# Reading substitutions in a minibinder

The target is a DDE Tnp4 domain-containing protein from Spodoptera.

Target sequence: MALSYFYIRASLLEEEDDDCERARKRRKLREKFNPAKIPDKEFLYKYRVTRELYEVLCDELIPLLRPKKSCTGLDPKLKILAALNYYAWGHLRGVTNRRCRMLLSKQSRTRCTGEVTRALNDPSILEKFIQFPETQEDREMNKQKYYEKFGFPNVLGCVDCTHVLVLKPPTDDHYLYLNNNSHTVFSQIVCDADCNIISVDSSHGGASTKQNVWNANPLSNHMQNLDDTAYILGDSSYAQQDYLMTPIKDPAKLTPESRYNVIHKAAHSTATQTIRELKSRWRCLLANKPRYFFDMMAKIFKACCVLHNICNMAGLKAPEMTLKDVRGERRRYKNANCCDYEDSSAGVEARSQLVEYFETVRFVHNKAKTIARRMR

Starting binder, the first reference: SFLEYVERLARGFDRFSRRIFRIMVRFYREAAEELERARGGSPRERARAEAFFRWARSRLRSWAEAQARRHR

Computed backbone of the complex, before any changes:
Amino acid sequence: MALSYFYIRASLLEEEDDDCERARKRRKLREKFNPAKIPDKEFLYKYRVTRELYEVLCDELIPLLRPKKSCTGLDPKLKILAALNYYAWGHLRGVTNRRCRMLLSKQSRTRCTGEVTRALNDPSILEKFIQFPETQEDREMNKQKYYEKFGFPNVLGCVDCTHVLVLKPPTDDHYLYLNNNSHTVFSQIVCDADCNIISVDSSHGGASTKQNVWNANPLSNHMQNLDDTAYILGDSSYAQQDYLMTPIKDPAKLTPESRYNVIHKAAHSTATQTIRELKSRWRCLLANKPRYFFDMMAKIFKACCVLHNICNMAGLKAPEMTLKDVRGERRRYKNANCCDYEDSSAGVEARSQLVEYFETVRFVHNKAKTIARRMR
Amino acid sequence: SFLEYVERLARGFDRFSRRIFRIMVRFYREAAEELERARGGSPRERARAEAFFRWARSRLRSWAEAQARRHR
């Protein structure tokens, strides 16, 4: 009997009808969808921005998106909302993305993410929200904030790097992206004292060292040539320079050098906190399974940096990074190696002067306390 | 006054920057209200509210001044 031919033909037509019906159902749901009816707590939880900030983002980003070509095309506001849901929660199936899965196919959600990510990477957006202090006045403001908060003078920012999983590149150079059996983008940020991101570089793969990323970035030459006393703080993965202050290796206990390291660690923890806030707010960066190749994930990282700064400026508190998140990040990625690049003699001398400075401040403070007690 | 100063800076902002500015002003005003409510509180509560207010004011001032310089 030729039943297989008729069943195969009927099955193919039935699959086509089912796809059309699902698309029609989604279109009808999108027509009824009103984000103003979402409770404020749910909106903030799912999208990490307030409704007011979402409207501000829409006004800025919609001119950078593809226009709606037909009455059946996707609403640009919905594209932005779907992308925010992805940035906030990644591809996790559950309550956090159920609404977007009902409104949009997987293919449509991926396209929305791509368009919005491209818009957030537009030079006009990056230049507006990721700003390294260029004028003397801007630099003095950053130095003042770090000094008030940590007692560390002349600091413009803190540098650190973080990994985000990417799909294995299908090319022969895939080894450039390899870290601890995973492929990653290795992104560098510089942050200010308020945990704003003032520089981002996502052009390096996971086989890179922090020092190599720093050396390749134009900011390193800018700092070297700056006619101003100013520092970036880095961890022990960086070589000591006169513009890049690092911890002293293995200082003896209770010495001026060990006290410098305590002050340095406190100030540099701003970079650690900034990365934690970035990844906890935009959990697509914490995903334990890669979904994008390097080029797209590098752009997603920068987009999340823009959104981090916008949320931080608006006073929105980042979620706390859970112990599970912290342990997962530590287990998944290899710690930065000790730097093989040599400290400069000018850099070692500049750090020694800071060691002496902090001792002078401590001595004056202790003498003032003793005098105050005697006067009682 | 401080608000009059930052409002003057914001007159030259584009629409997007002005909307962000309004959100930051609202945040600043919330910090000022919290400081006023803390006047009857413990010394720790007053210190926390004062630090929060100074932080909010500093961020608004810094951002507005930087944006005004970029618009010149």

All structures and binding effects described here are computed, not measured.

## 1. W63E

The starting binder has no reliable pose, so its Trp63, in helix 3, has no assignable partners. What does W63E do? The variant scores below the reference. It cannot be placed either, so contacts offer no explanation.

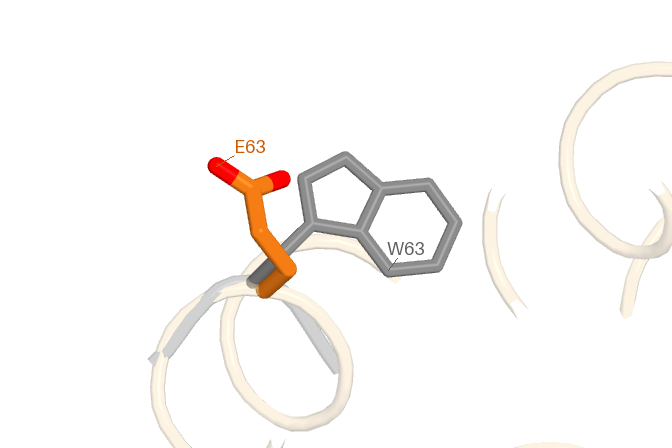
W63E, with the old binder overlaid on the new pose and no target residue in range; close-ups show old side chains gray, new ones orange and target residues blue. Throughout, dashed lines are the polar contacts of just the one model drawn; only those that persist from model to model count as bonds in the text.

## 2. R59K

Binder Arg59, also in helix 3, likewise has no assignable contacts. Does the charge-preserving R59K matter? The modelled interaction gets weaker. With the pose still uncertain, the cause is unclear.

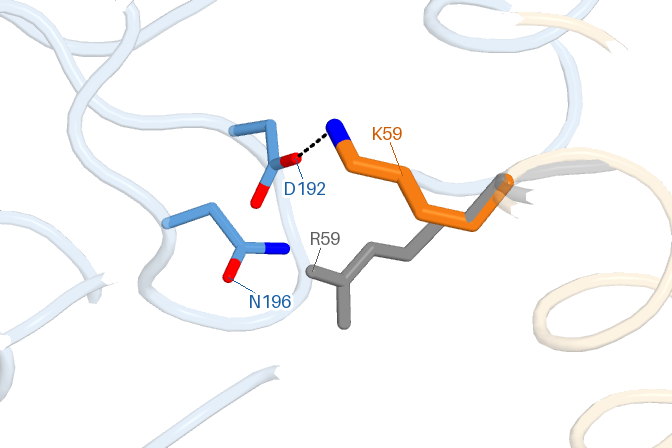
R59K near target Asp192 and Asn196, with the old binder overlaid on the new pose.

## 3. M24A

What happens when M24A shortens binder Met24, a helix 2 residue whose partners are equally uncertain? This design scores far above the reference and replaces it. A defined pose emerges, with Ala24 against target Ala314. The small side chain probably lets the helix approach closely.

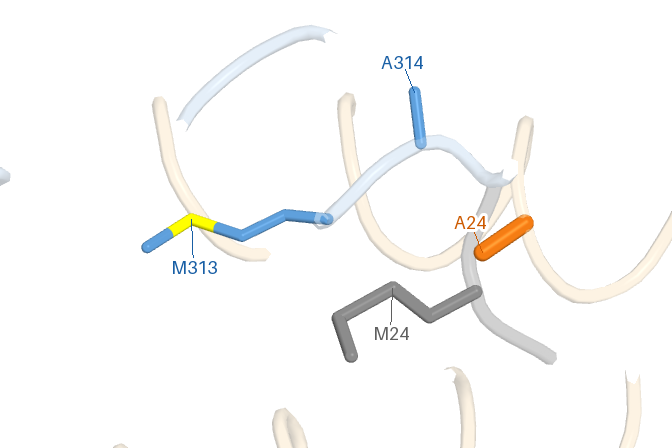
M24A beside target Met313 and Ala314.

## 4. R15P

In helix 2, binder Arg15 forms a salt bridge with target Glu60. How does R15P fare? The modelled interaction becomes much weaker, and the binder can no longer be placed reliably. Proline removes the charge and may also distort the helix.

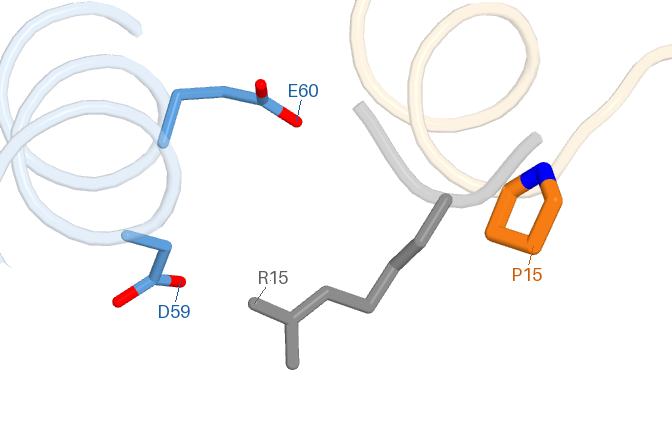
R15P beside target Asp59 and Glu60.

## 5. F52E

Binder Phe52, in helix 3, makes no consistent target contact. Can F52E make a difference? The modelled interaction gets much stronger, making this the reference. Glu52 only grazes target Lys317, while binder Ile23 gains contact with target Ala314. Binder Asp14, Arg15 and Phe16 lose their respective contacts with target Lys128, Glu60 and Leu57. These shifts do not readily explain the gain, though replacing an unpartnered, wholly nonpolar ring may help.

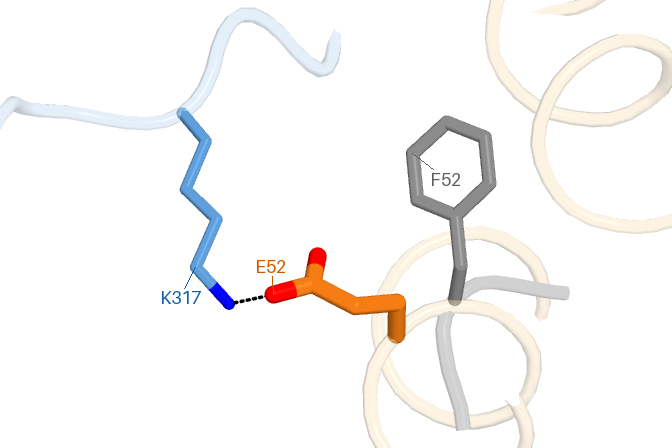
F52E beside target Lys317.

## 6. A24F

Binder Ala24 rests against target Ala314. What follows when A24F puts a ring there? The variant falls far below the reference and loses its defined pose. Methionine also fared poorly here, suggesting room for only a small side chain.

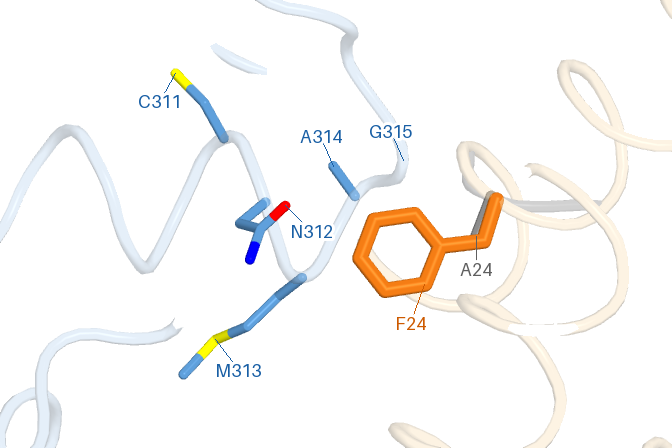
A24F overlaid on the earlier pose, beside target residues Cys311 through Gly315.

## 7. S58F

From helix 3, binder Ser58 just brushes target Asp194. What does S58F bring? The modelled interaction weakens. Phe58 does lie against Asp194, but covering a carboxylate with a nonpolar ring probably costs hydration without supplying a hydrogen bond.

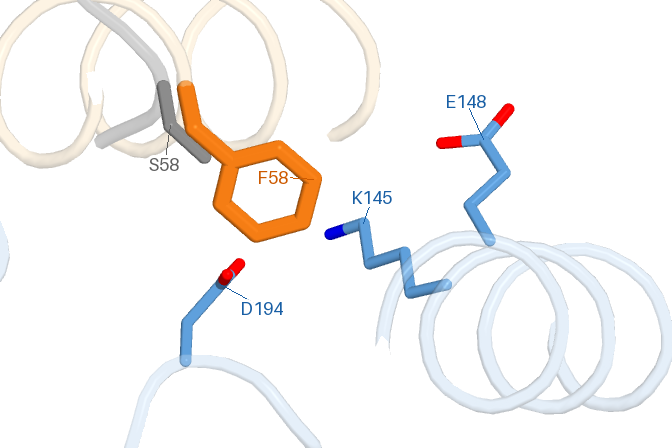
S58F near target Lys145, Glu148 and Asp194.

## 8. F27Y

Binder Phe27, in helix 2, lies against target Gly315 and Leu316. How much does the hydroxyl added by F27Y matter? The design scores far below the reference. Tyr27 keeps Gly315 but loses Leu316. The contacts lost in trial 5 return, while binder Arg70 and Arg72 part from target Gln131 and Glu137. The hydroxyl may fit poorly and shift the binder.

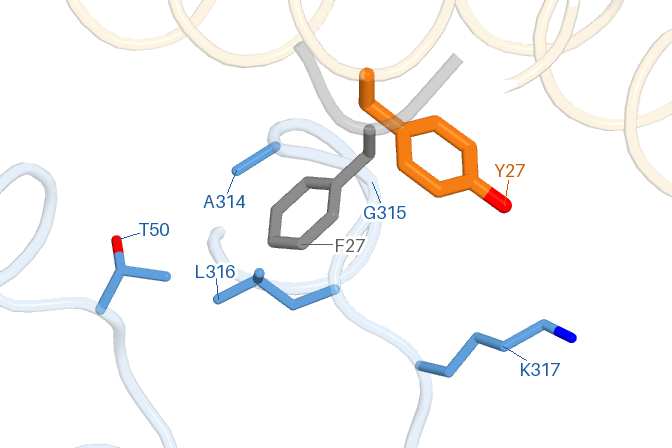
F27Y near target Thr50, Gly315 and Leu316.

## 9. I20T

Also in helix 2, binder Ile20 sits against target Met313 and Ala314. What is the effect of I20T? A much weaker modelled interaction results. Thr20 only skims those residues and target Leu53 and Val56. Despite some new contacts elsewhere, binder Phe27 leaves target Gly315. Threonine seems too small and polar for this hydrophobic patch.

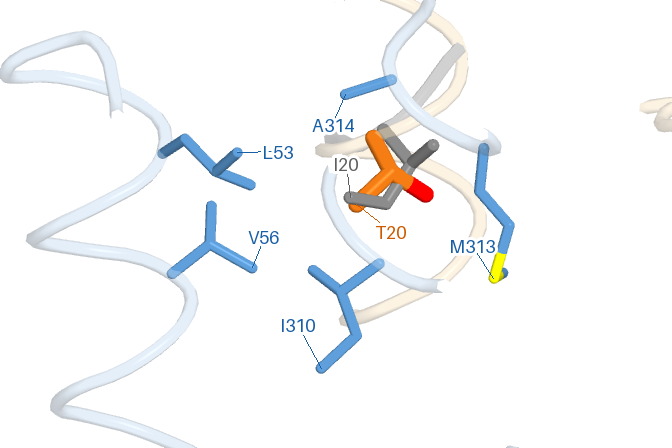
I20T among target Leu53, Val56, Ile310, Met313 and Ala314.

## 10. F16I

Binder Phe16, in helix 2, contacts target Val56, Glu60, Lys128 and Phe129. Where does the still hydrophobic F16I land? It scores far below the reference. Ile16 retains only Val56 and Glu60, apparently lacking the ring's reach across the site.

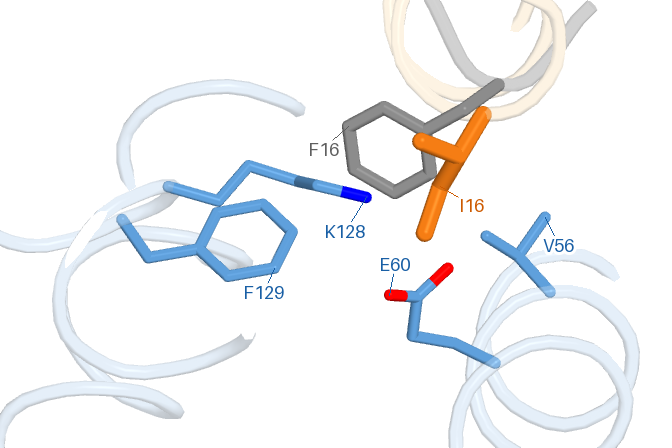
F16I among target Val56, Glu60, Lys128 and Phe129.

## 11. R22E

Binder Arg22, in helix 2, has no lasting target partner. Does reversing its charge with R22E register? The modelled interaction gets weaker. Glu22 also lacks a partner, but binder Arg15 switches from target Asp59 to Glu60, and binder Arg69 and Arg72 leave target Glu137. Repulsion from the acidic target helix nearby may contribute.

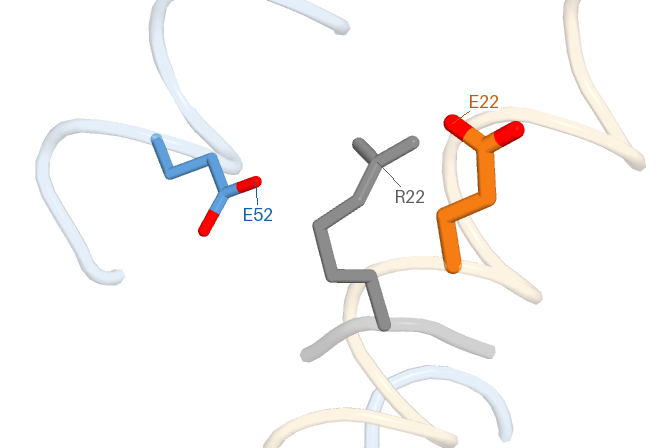
R22E near target Glu52.

## 12. E52Y

The binder's Glu52 lightly touches target Lys317. What comes of E52Y? The variant scores about level with the reference, which keeps Glu52. Tyr52 rests against Lys317, so negative charge appears dispensable. Unlike phenylalanine, both residues have a polar tip, which may be what matters.

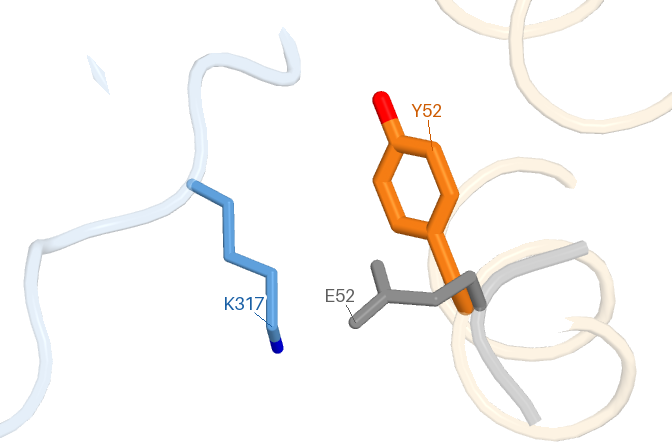
E52Y beside target Lys317.

## 13. R59E

Binder Arg59 now lies against target Asp194, hydrogen bonding to its backbone and to target Asn312. How does R59E compare? The modelled interaction is much weaker. Glu59 hydrogen bonds to target Asn196 but brings negative charge close to Asp194, probably causing repulsion. Binder Ile20 also loses target Ala314.

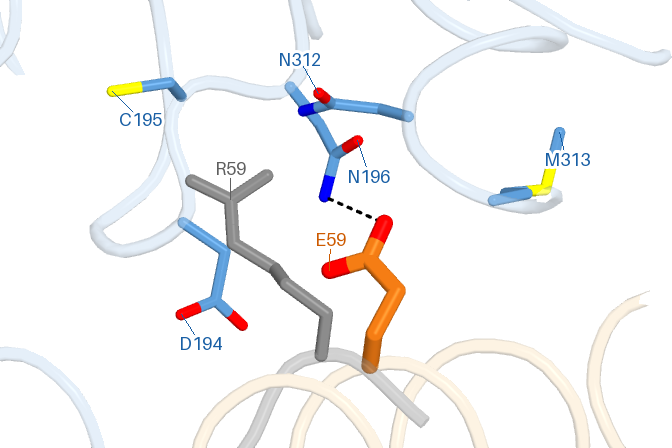
R59E near target Asp194, Asn196 and Asn312.

## 14. S62Y

In helix 3, binder Ser62 hydrogen bonds to target Asp194. What if S62Y moves the hydroxyl onto a ring? The result is far below the reference. Tyr62 instead meets target Lys145 and hydrogen bonds to Glu148, while binder Arg15 and Phe27 lose target Asp59 and Gly315, respectively. The bulk likely displaces the binder.

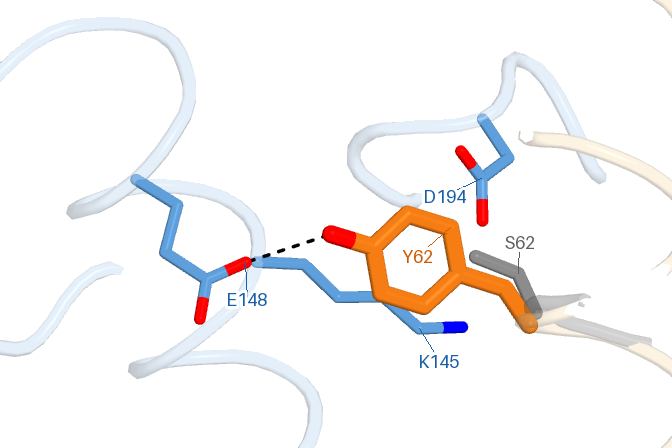
S62Y near target Lys145, Glu148 and Asp194.

## 15. W63Y

Binder Trp63 now leans on target Met313. What does the substitution W63Y do? The modelled interaction gets stronger, and this becomes the reference. Tyr63 touches the same methionine, so contacts alone do not explain the gain. A smaller ring may fit more comfortably.

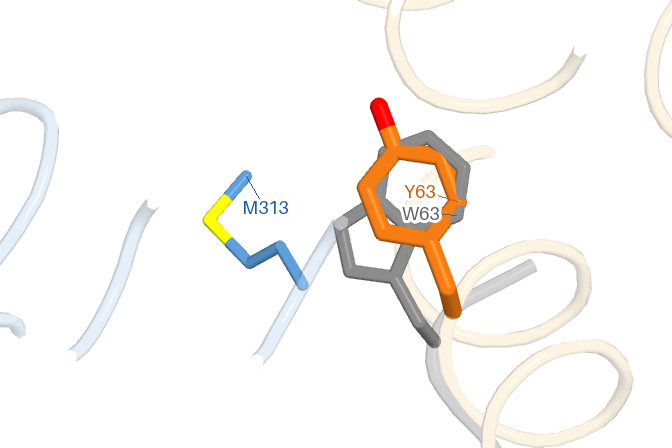
W63Y beside target Met313.

## What this target wants from a binder

The best design carries M24A, F52E and W63Y, and its modelled interaction is far stronger than that of the start.

Final sequence: SFLEYVERLARGFDRFSRRIFRIAVRFYREAAEELERARGGSPRERARAEAEFRWARSRLRSYAEAQARRHR

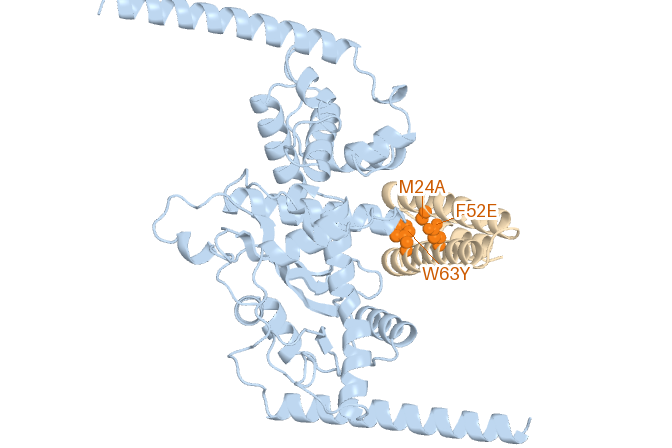
The final complex, with the target pale blue, the binder pale orange and the substituted side chains as orange spheres.

The predictions favor a closely fitted hydrophobic face on binder helix 2. Phe16 reaches from target Val56 to Phe129, while binder Ile20, Ile23, a small Ala24 and Phe27 cover the target stretch from Met313 to Leu316. Alongside them, binder Arg15 and Arg19 pair with target Asp59, and binder Arg26 with target Glu52.

On helix 3, they favor Arg59 and a compact Ser62 hydrogen bonding to target Asp194, with binder Tyr63 on target Met313. Binder position 52 takes glutamate or tyrosine, and in the final model its glutamate forms a salt bridge with target Lys317. Binder Trp55, Arg69 and Arg70 extend the interface, though none was varied.

The predictions argue against bulk at binder positions 24, 58 and 62, added polarity at 20 and 27, loss of the ring at 16, proline at 15, and negative charge at 22, 59 or 63.